# Substitutions in a nanobody against a TNFR-Cys domain-containing protein

The target was a TNFR-Cys domain-containing protein from *Nannospalax galili*, possibly a single domain of it.

Target sequence: MSATPESLSSCRLDEYRSARHCCKLCPAGEHVGESCVSPHTQGECAKCEPGTFTKSANGLDSCLLCSTCGDDQEMMAECTATRDRICQCRKGHFYHDPESSEICRQCTKCPPETSVLQECSSTADTVCSSAAP

Starting nanobody, numbered sequentially: QVQLVESGGGLVQAGGSLRLSCAASGSISSAQQVGWYRQAPGKQRELVAAISESGRRKYADSVKGRFTLSRDNAKNTVYLQMNSLKPEDTAVYYCNVRLLGQYWGQGTQVTVSS

Here is the predicted structure of the unmutated complex.
């Protein structure tokens, strides 16, 4: 047991560690403007600037940048102070594994000797039957 | 408190590649965001790439298709693979982890010569 818990050893679960104190978190849609001057109090919170958001209570000194939709995507919901922009693949494409460098891939077209078992959707590729005799 | 240590920066010719690493001293699996920012001289720090808590990756438009962000949770390490480097990628690259508070590494210099 060589390492002890780091920065949160003295802060409560609803607090973050500033330079000198444990401070109460700012609410979603806001970030820390000025850290607290007394332990266990809330400092000054500021609203997220346009184009940024925070989805939960936090001790961040700036909000997270909203996602932008790529050329192969369409926007399904705008970014708000509390919610990131929601993008979806355009018709004929589906969202590939988020660990891939490509966000959308073109839907598979089933070969003529097969049939479509499941239509392509924005989150799942076409599923084709096995080749028919 | 989480400490972040970057490595892998250096000098490279345009068109080359570098892989940056950021090792964290504690668990980052619950972070709201882990990723990389960069700051060129005289410019504001800008986001390069990030992984959200849901696992979704975000990239700056200027690096899409060239940079790939990955993480190894077992090693508490975040990687940035930078391919097809351009002189305009020259900057100090900072690892950033956003838990309840936020943590920054000290930065690693990347210089791309023509």

All structures, and all judgments of whether binding rose, fell or held steady, were computed rather than measured.

## Trial 1

In the G55->R + R57->K + G101->K variant, the binder's predicted hold was weaker than the starting design's. In CDR2, G55 had grazed target P98 and R57 had rested against target E99, while G101 in CDR3 had skimmed target Y16, G59 and L60. Long, charged replacements for glycine may have caused crowding, but no reliable pose emerged. The starting sequence remained the working design.

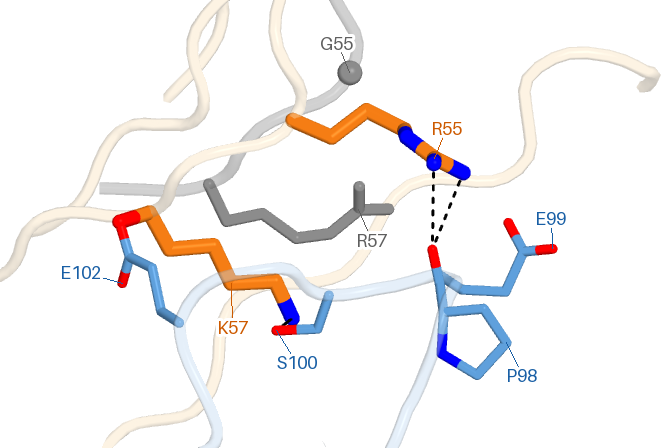
R57->K and G55->R near target P98, E99 and S100, with old side chains gray, new ones orange and target residues blue. These views use one predicted model apiece and draw its polar contacts as dashes; some don't hold up in repeat predictions, and the text doesn't count them.

## Trial 2

With Q102->R + Y103->F, the nanobody ranked below the working design in predicted binding. In CDR3, Q102 had hydrogen-bonded to target D61, while Y103 had no consistent partner. Arginine might seem suited to an aspartate, but the variant could not be placed confidently and was dropped.

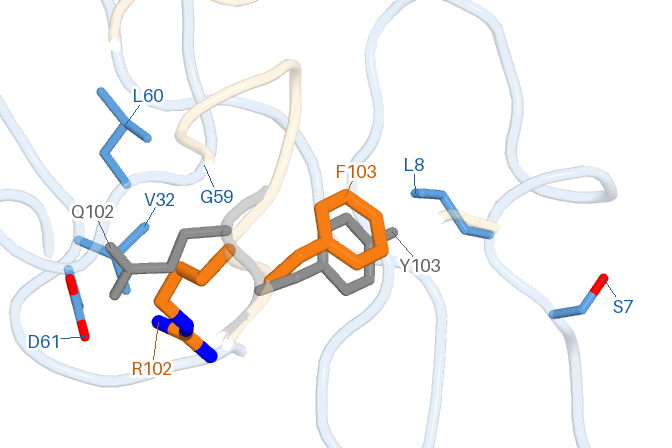
Q102->R and Y103->F near target G59, L60 and D61.

## Trial 3

Once S54->N + Q102->S was made, the binder was expected to bind far better. Position 54 in CDR2 had no stable contact before or after. S102 preserved glutamine's packing and hydrogen bond with target D61, and framework W104 gained a bond to that aspartate too. The shorter serine may have let the binder settle closer, although neither substitution was tested alone. This became the working design.

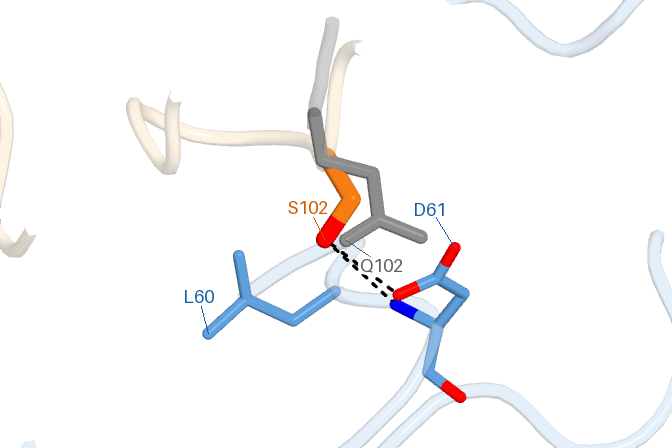
Q102->S beside target L60 and D61.

## Trial 4

According to the model, Q33->M + R57->V + R98->W greatly decreased binding, and it was discarded. Q33 in CDR1 had leaned on target L64, and R57 had by now formed a salt bridge with target E99. R98 in CDR3 had packed against target L60 and L64 while hydrogen-bonding to S62. Removing both arginines plausibly cost polar interactions, but the new pose was too uncertain to interpret.

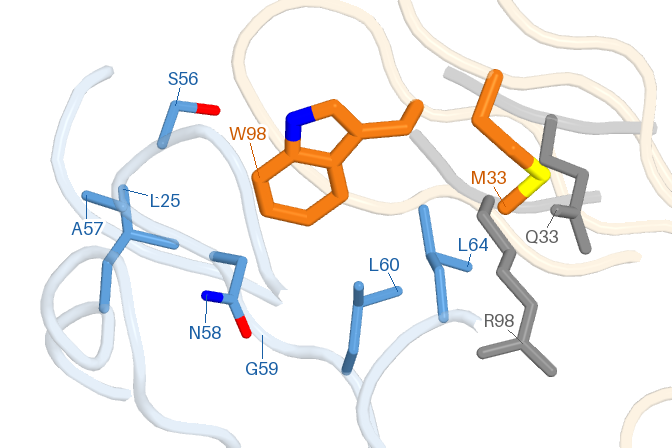
R98->W and Q33->M near target G59, L60 and L64.

## Trial 5

In the R98->K + L100->M + S102->F variant, the predicted hold was much weaker. All three CDR3 residues had engaged the target: R98 at L60, S62 and L64, L100 at L25 and the G59 backbone, and S102 at D61. Without a dependable pose, the loss could not be apportioned. The working design stood.

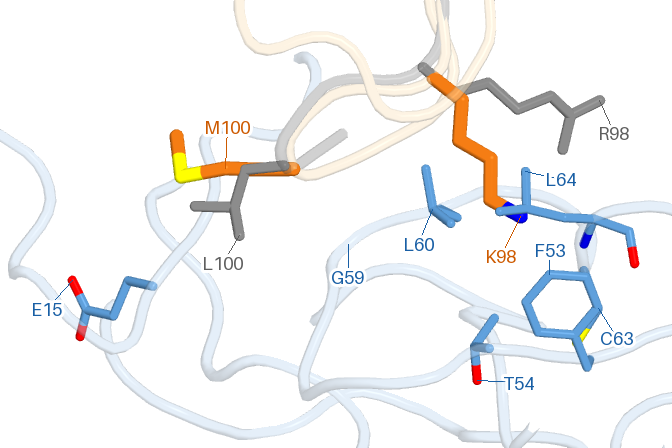
L100->M and R98->K, laid onto the earlier design's pose, near target G59, L60 and L64.

## Trial 6

With K58->L + R98->F, predicted binding fell far below the working design's. K58 in CDR2 had hydrogen-bonded to the backbone of target L65 and C66, whereas leucine only brushed L65. F98 still packed against target L60 and L64 but lost the bonds to S62. Hydrophobic contact apparently could not replace these polar interactions, and the pair was rejected.

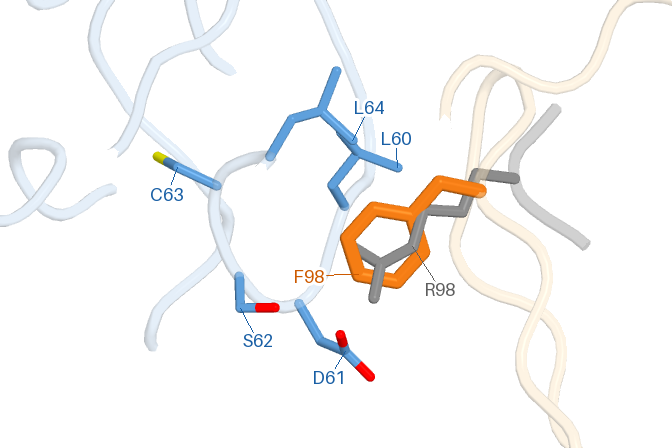
R98->F beside target L60, S62 and L64.

## Trial 7

When Q32->L + K58->N + G101->V was made, the binder was expected to bind better. Two glancing contacts became real packing: L32 in CDR1 against target L64, and V101 against target Y16 and G59. N58 traded lysine's bonds for packing on target L65 and hydrogen bonds to T68's backbone and side chain.

Elsewhere, R98 gained a salt bridge with target D61, while R57 left target E99 and Q1 left target R17. Added nonpolar contact may have outweighed those losses. All three substitutions entered the working design.

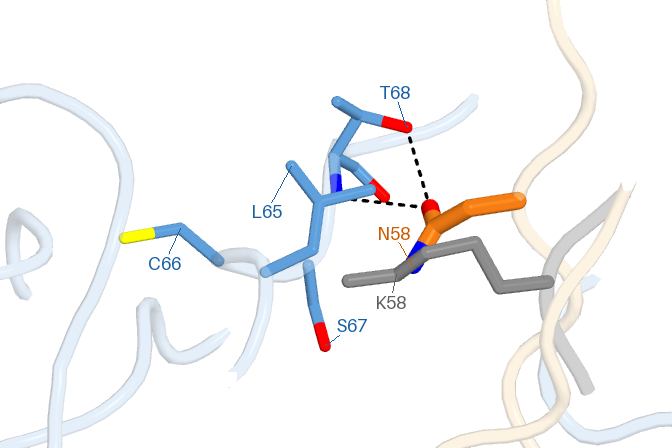
K58->N alongside target L65 through T68.

## Trial 8

The model indicated that Q33->F + E53->W sharply decreased binding. F33 scarcely reached target L64. In CDR2, W53 gave up glutamate's salt bridge to target K55 for contact with target F53 and D84, including a hydrogen bond to the latter. N54 gained a bond to target S67, but N58 loosened and R98 lost its salt bridge. The bulky rings may have displaced neighboring contacts, and neither was kept.

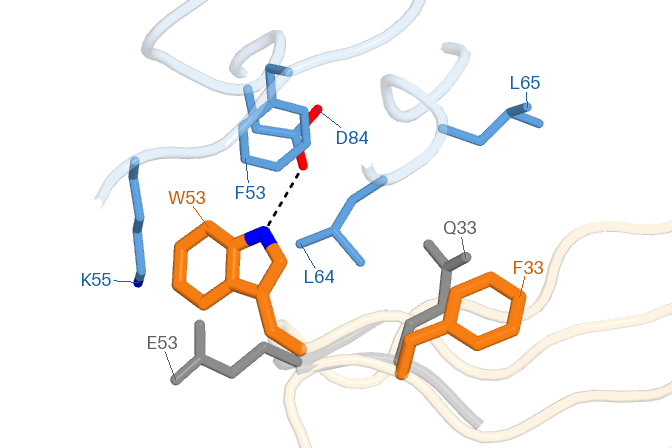
E53->W and Q33->F near target F53, K55, L64 and D84.

## Trial 9

In the Q33->E + N58->Y variant, the predicted hold was essentially unchanged. E33 lay against target L64 as glutamine had. Y58 packed on target L65 without asparagine's bonds to T68, suggesting those bonds were replaceable. The working design stayed.

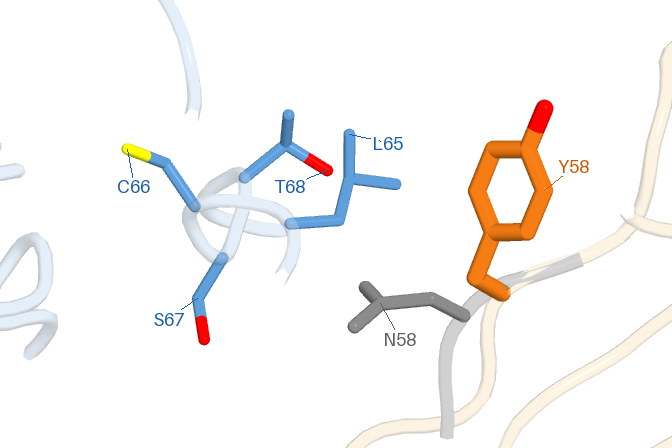
N58->Y alongside target L65 through T68.

## Trial 10

With L32->V + R56->I + L100->Q, the nanobody ranked below the working design in predicted binding and was set aside. V32 still met target L64, and I56 in CDR2 packed against target S67 and C87, where arginine had made only faint contact. Q100 retained the contacts with target L25 and G59, while N58 lost its bond to target T68's side chain. Polar glutamine may have suited L25 less well, but the contacts offered no clear explanation.

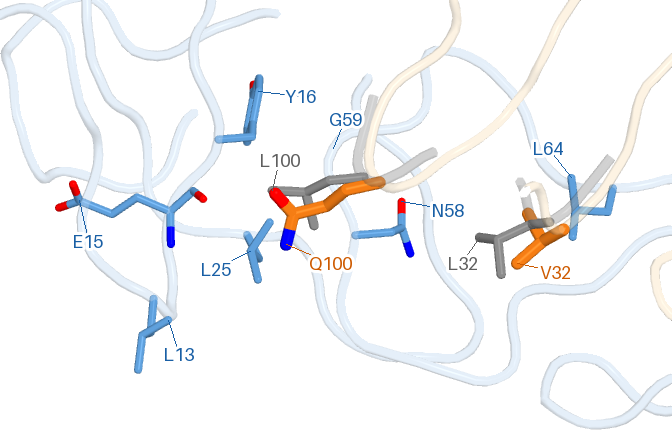
L100->Q and L32->V near target L25, G59 and L64.

## Trial 11

After Q33->K + R56->V + L100->F, the binder was expected to bind far worse. Q33 had packed on target L64 and L100 on target L25, while R56 had been only loosely engaged. No trustworthy pose was found, leaving the cause open, and nothing was carried forward.

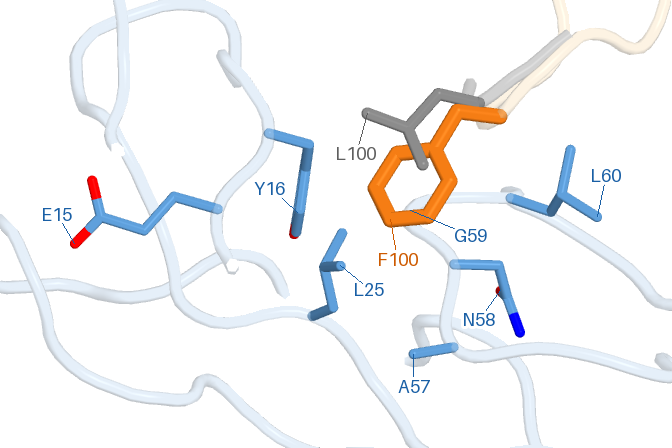
L100->F, laid onto the earlier design's pose, near target Y16, L25 and G59.

## Trial 12

According to the model, L99->Q left binding about the same. Both side chains at this CDR3 position merely grazed target L60, which probably explained the tolerance, although N58 lost its packing on target L65. The working design kept leucine.

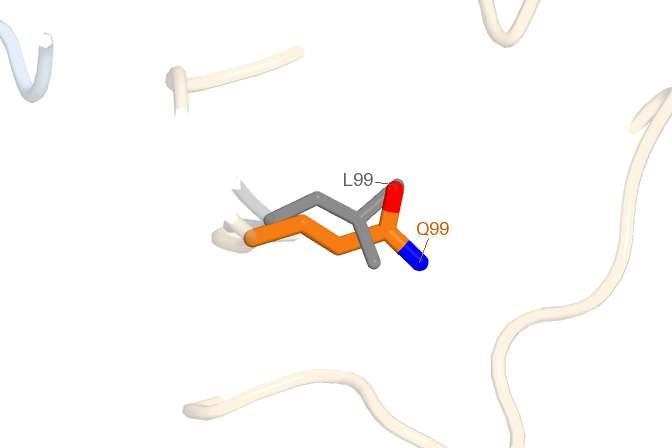
L99->Q, with no target residue close enough to be drawn.

## Trial 13

In the Q33->M + N54->Q variant, the predicted hold hardly changed. M33 drew back from target L64, and position 54 went from skimming target S67 and D84 to skimming D84, R85, P98 and I103. R98 exchanged its salt bridge with target D61 for a bond to the target's C63 backbone, perhaps an even trade. Neither substitution was adopted.

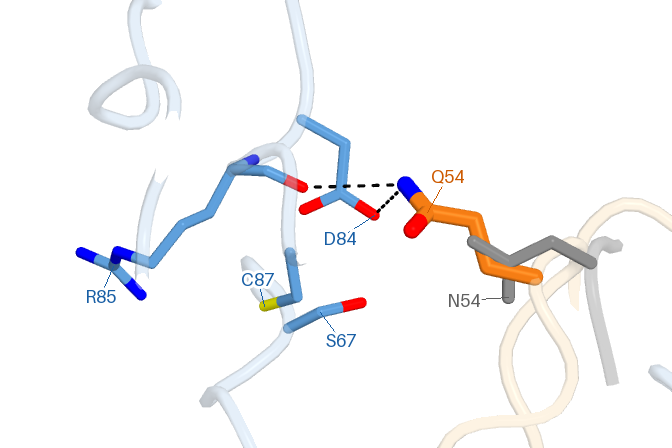
N54->Q near target S67, D84 and R85.

## Trial 14

With R56->A + S102->A, the nanobody ranked alongside the working design in predicted binding and did not replace it. R56 had only brushed target S67, T68 and Q73, so alanine had little to lose. A102 gave up the hydrogen bond to target D61, and N58 its packing on target L65. Small size may have mattered more at 102 than the hydroxyl.

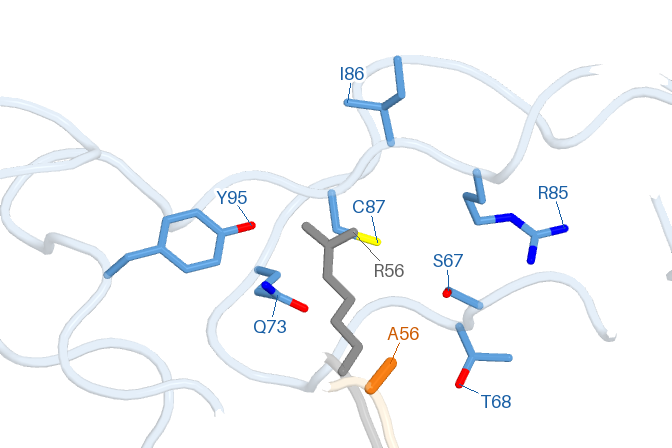
R56->A near target S67, T68 and Q73.

## Trial 15

With R56->N alone, the binder was expected to bind better. Asparagine packed against target S67 and hydrogen-bonded to target Q73 and the T68 backbone. Its short amide apparently fitted polar partners that arginine had hardly engaged.

R57 and N58 gained bonds to the target backbone at P98 and C66, respectively. N58 lost its packing on target L65, and framework D72 came near the like-charged target E99. The variant became the working design.

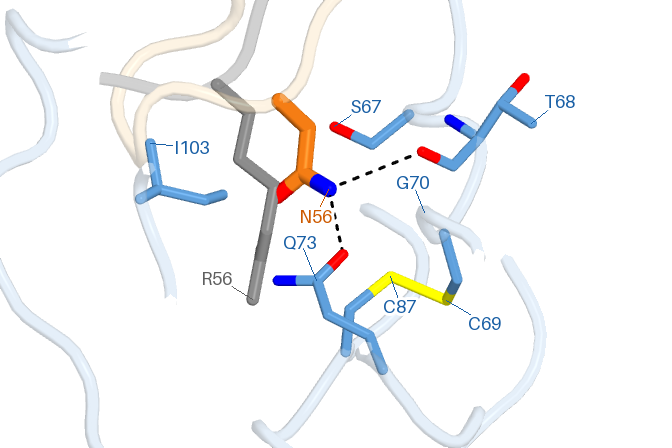
R56->N near target S67, T68 and Q73.

## Trial 16

By the model's estimate, Q33->T + R98->Y + L99->F greatly decreased binding. Q33 had contacted target L64 and the L65 backbone, R98 had engaged target L60, D61, S62 and L64, and L99 had been peripheral. Losing arginine was a plausible cause, but no credible pose supported that inference. The variant was dropped.

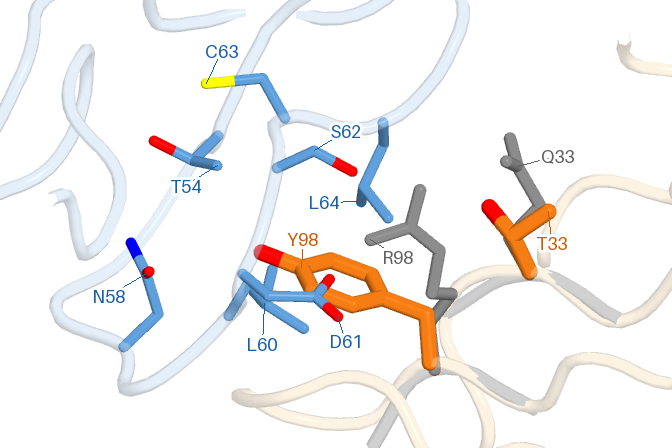
R98->Y and Q33->T, laid onto the earlier design's pose, near target L60, D61, S62 and L64.

## Trial 17

In the S102->I variant, the predicted hold was weaker. Isoleucine lost serine's hydrogen bond and only skimmed target L60, D61 and S62. W104 also lost its bond to D61, and R98 swapped its salt bridge there for a bond to the target's C63 backbone. Since alanine had been tolerated in trial 14, branched bulk was the likelier problem. Serine stayed.

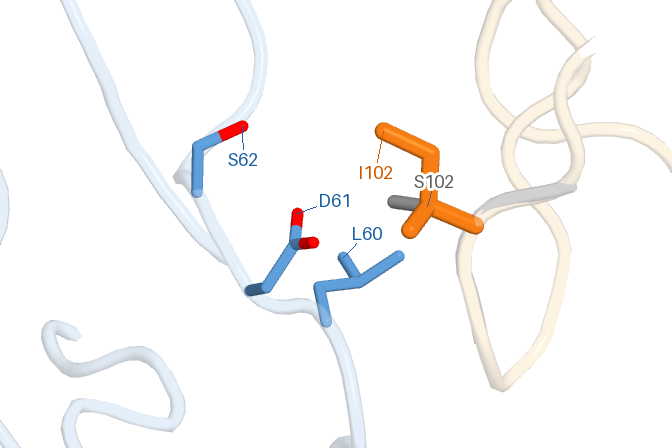
S102->I beside target L60, D61 and S62.

## Trial 18

With L32->M + R98->K + S102->K, predicted binding ranked far below the working design's. M32 reached target L60 as well as L64, and K102 formed a salt bridge with target D61. K98 kept its packing but lost arginine's polar links to D61 and S62, suggesting that charge alone could not replace the guanidinium group. Q33 also lost its bond to target L65, framework L47 its packing there, and N54 its backbone bond to target Y95. The variant was not kept.

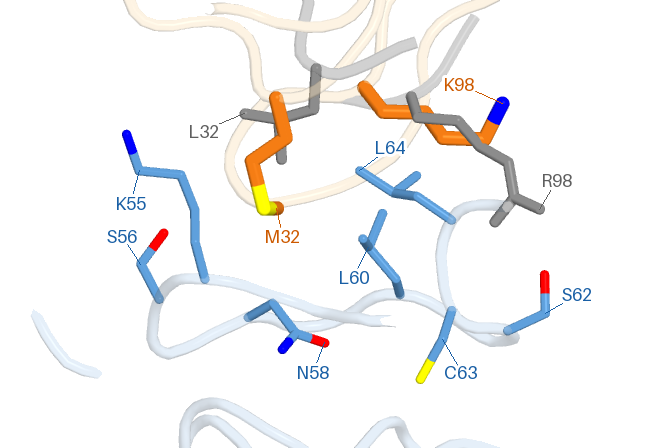
R98->K and L32->M near target L60, S62 and L64.

## What the predictions favored

The best design came from trial 15 and carried Q32->L + S54->N + R56->N + K58->N + G101->V + Q102->S. It had a confidently modelled interface and was predicted to bind far better than the starting design.

Final sequence: QVQLVESGGGLVQAGGSLRLSCAASGSISSALQVGWYRQAPGKQRELVAAISENGNRNYADSVKGRFTLSRDNAKNTVYLQMNSLKPEDTAVYYCNVRLLVSYWGQGTQVTVSS

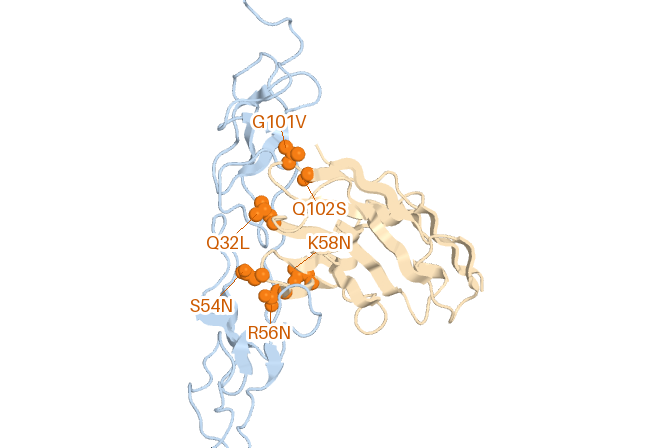
The final complex, with the target pale blue, the binder pale orange and side chains that differ from the start as orange spheres.

In CDR3, the predictions favored arginine at 98, combining packing on target L60 and L64 with polar bonds to D61 and S62. Every variant replacing it fared far worse, though each carried other substitutions. Position 102 suited a small residue, with serine joining W104 at target D61.

Aliphatic side chains were favored at the nonpolar contacts: binder L32 on target L64, L47 on L65, L100 on L25 and V101 on Y16. CDR2 suited polar residues, with binder E53 opposite target K55, N56 bonding to target T68 and Q73, and R57 and N58 bonding to the target backbone. Positions 33, 54, 58 and 99 tolerated some variation.

The predictions argued against replacing R98, putting bulk at 102, or introducing aromatic rings at 33 and 53 together. Of these warnings, only the one at 102 was supported by a substitution tested alone.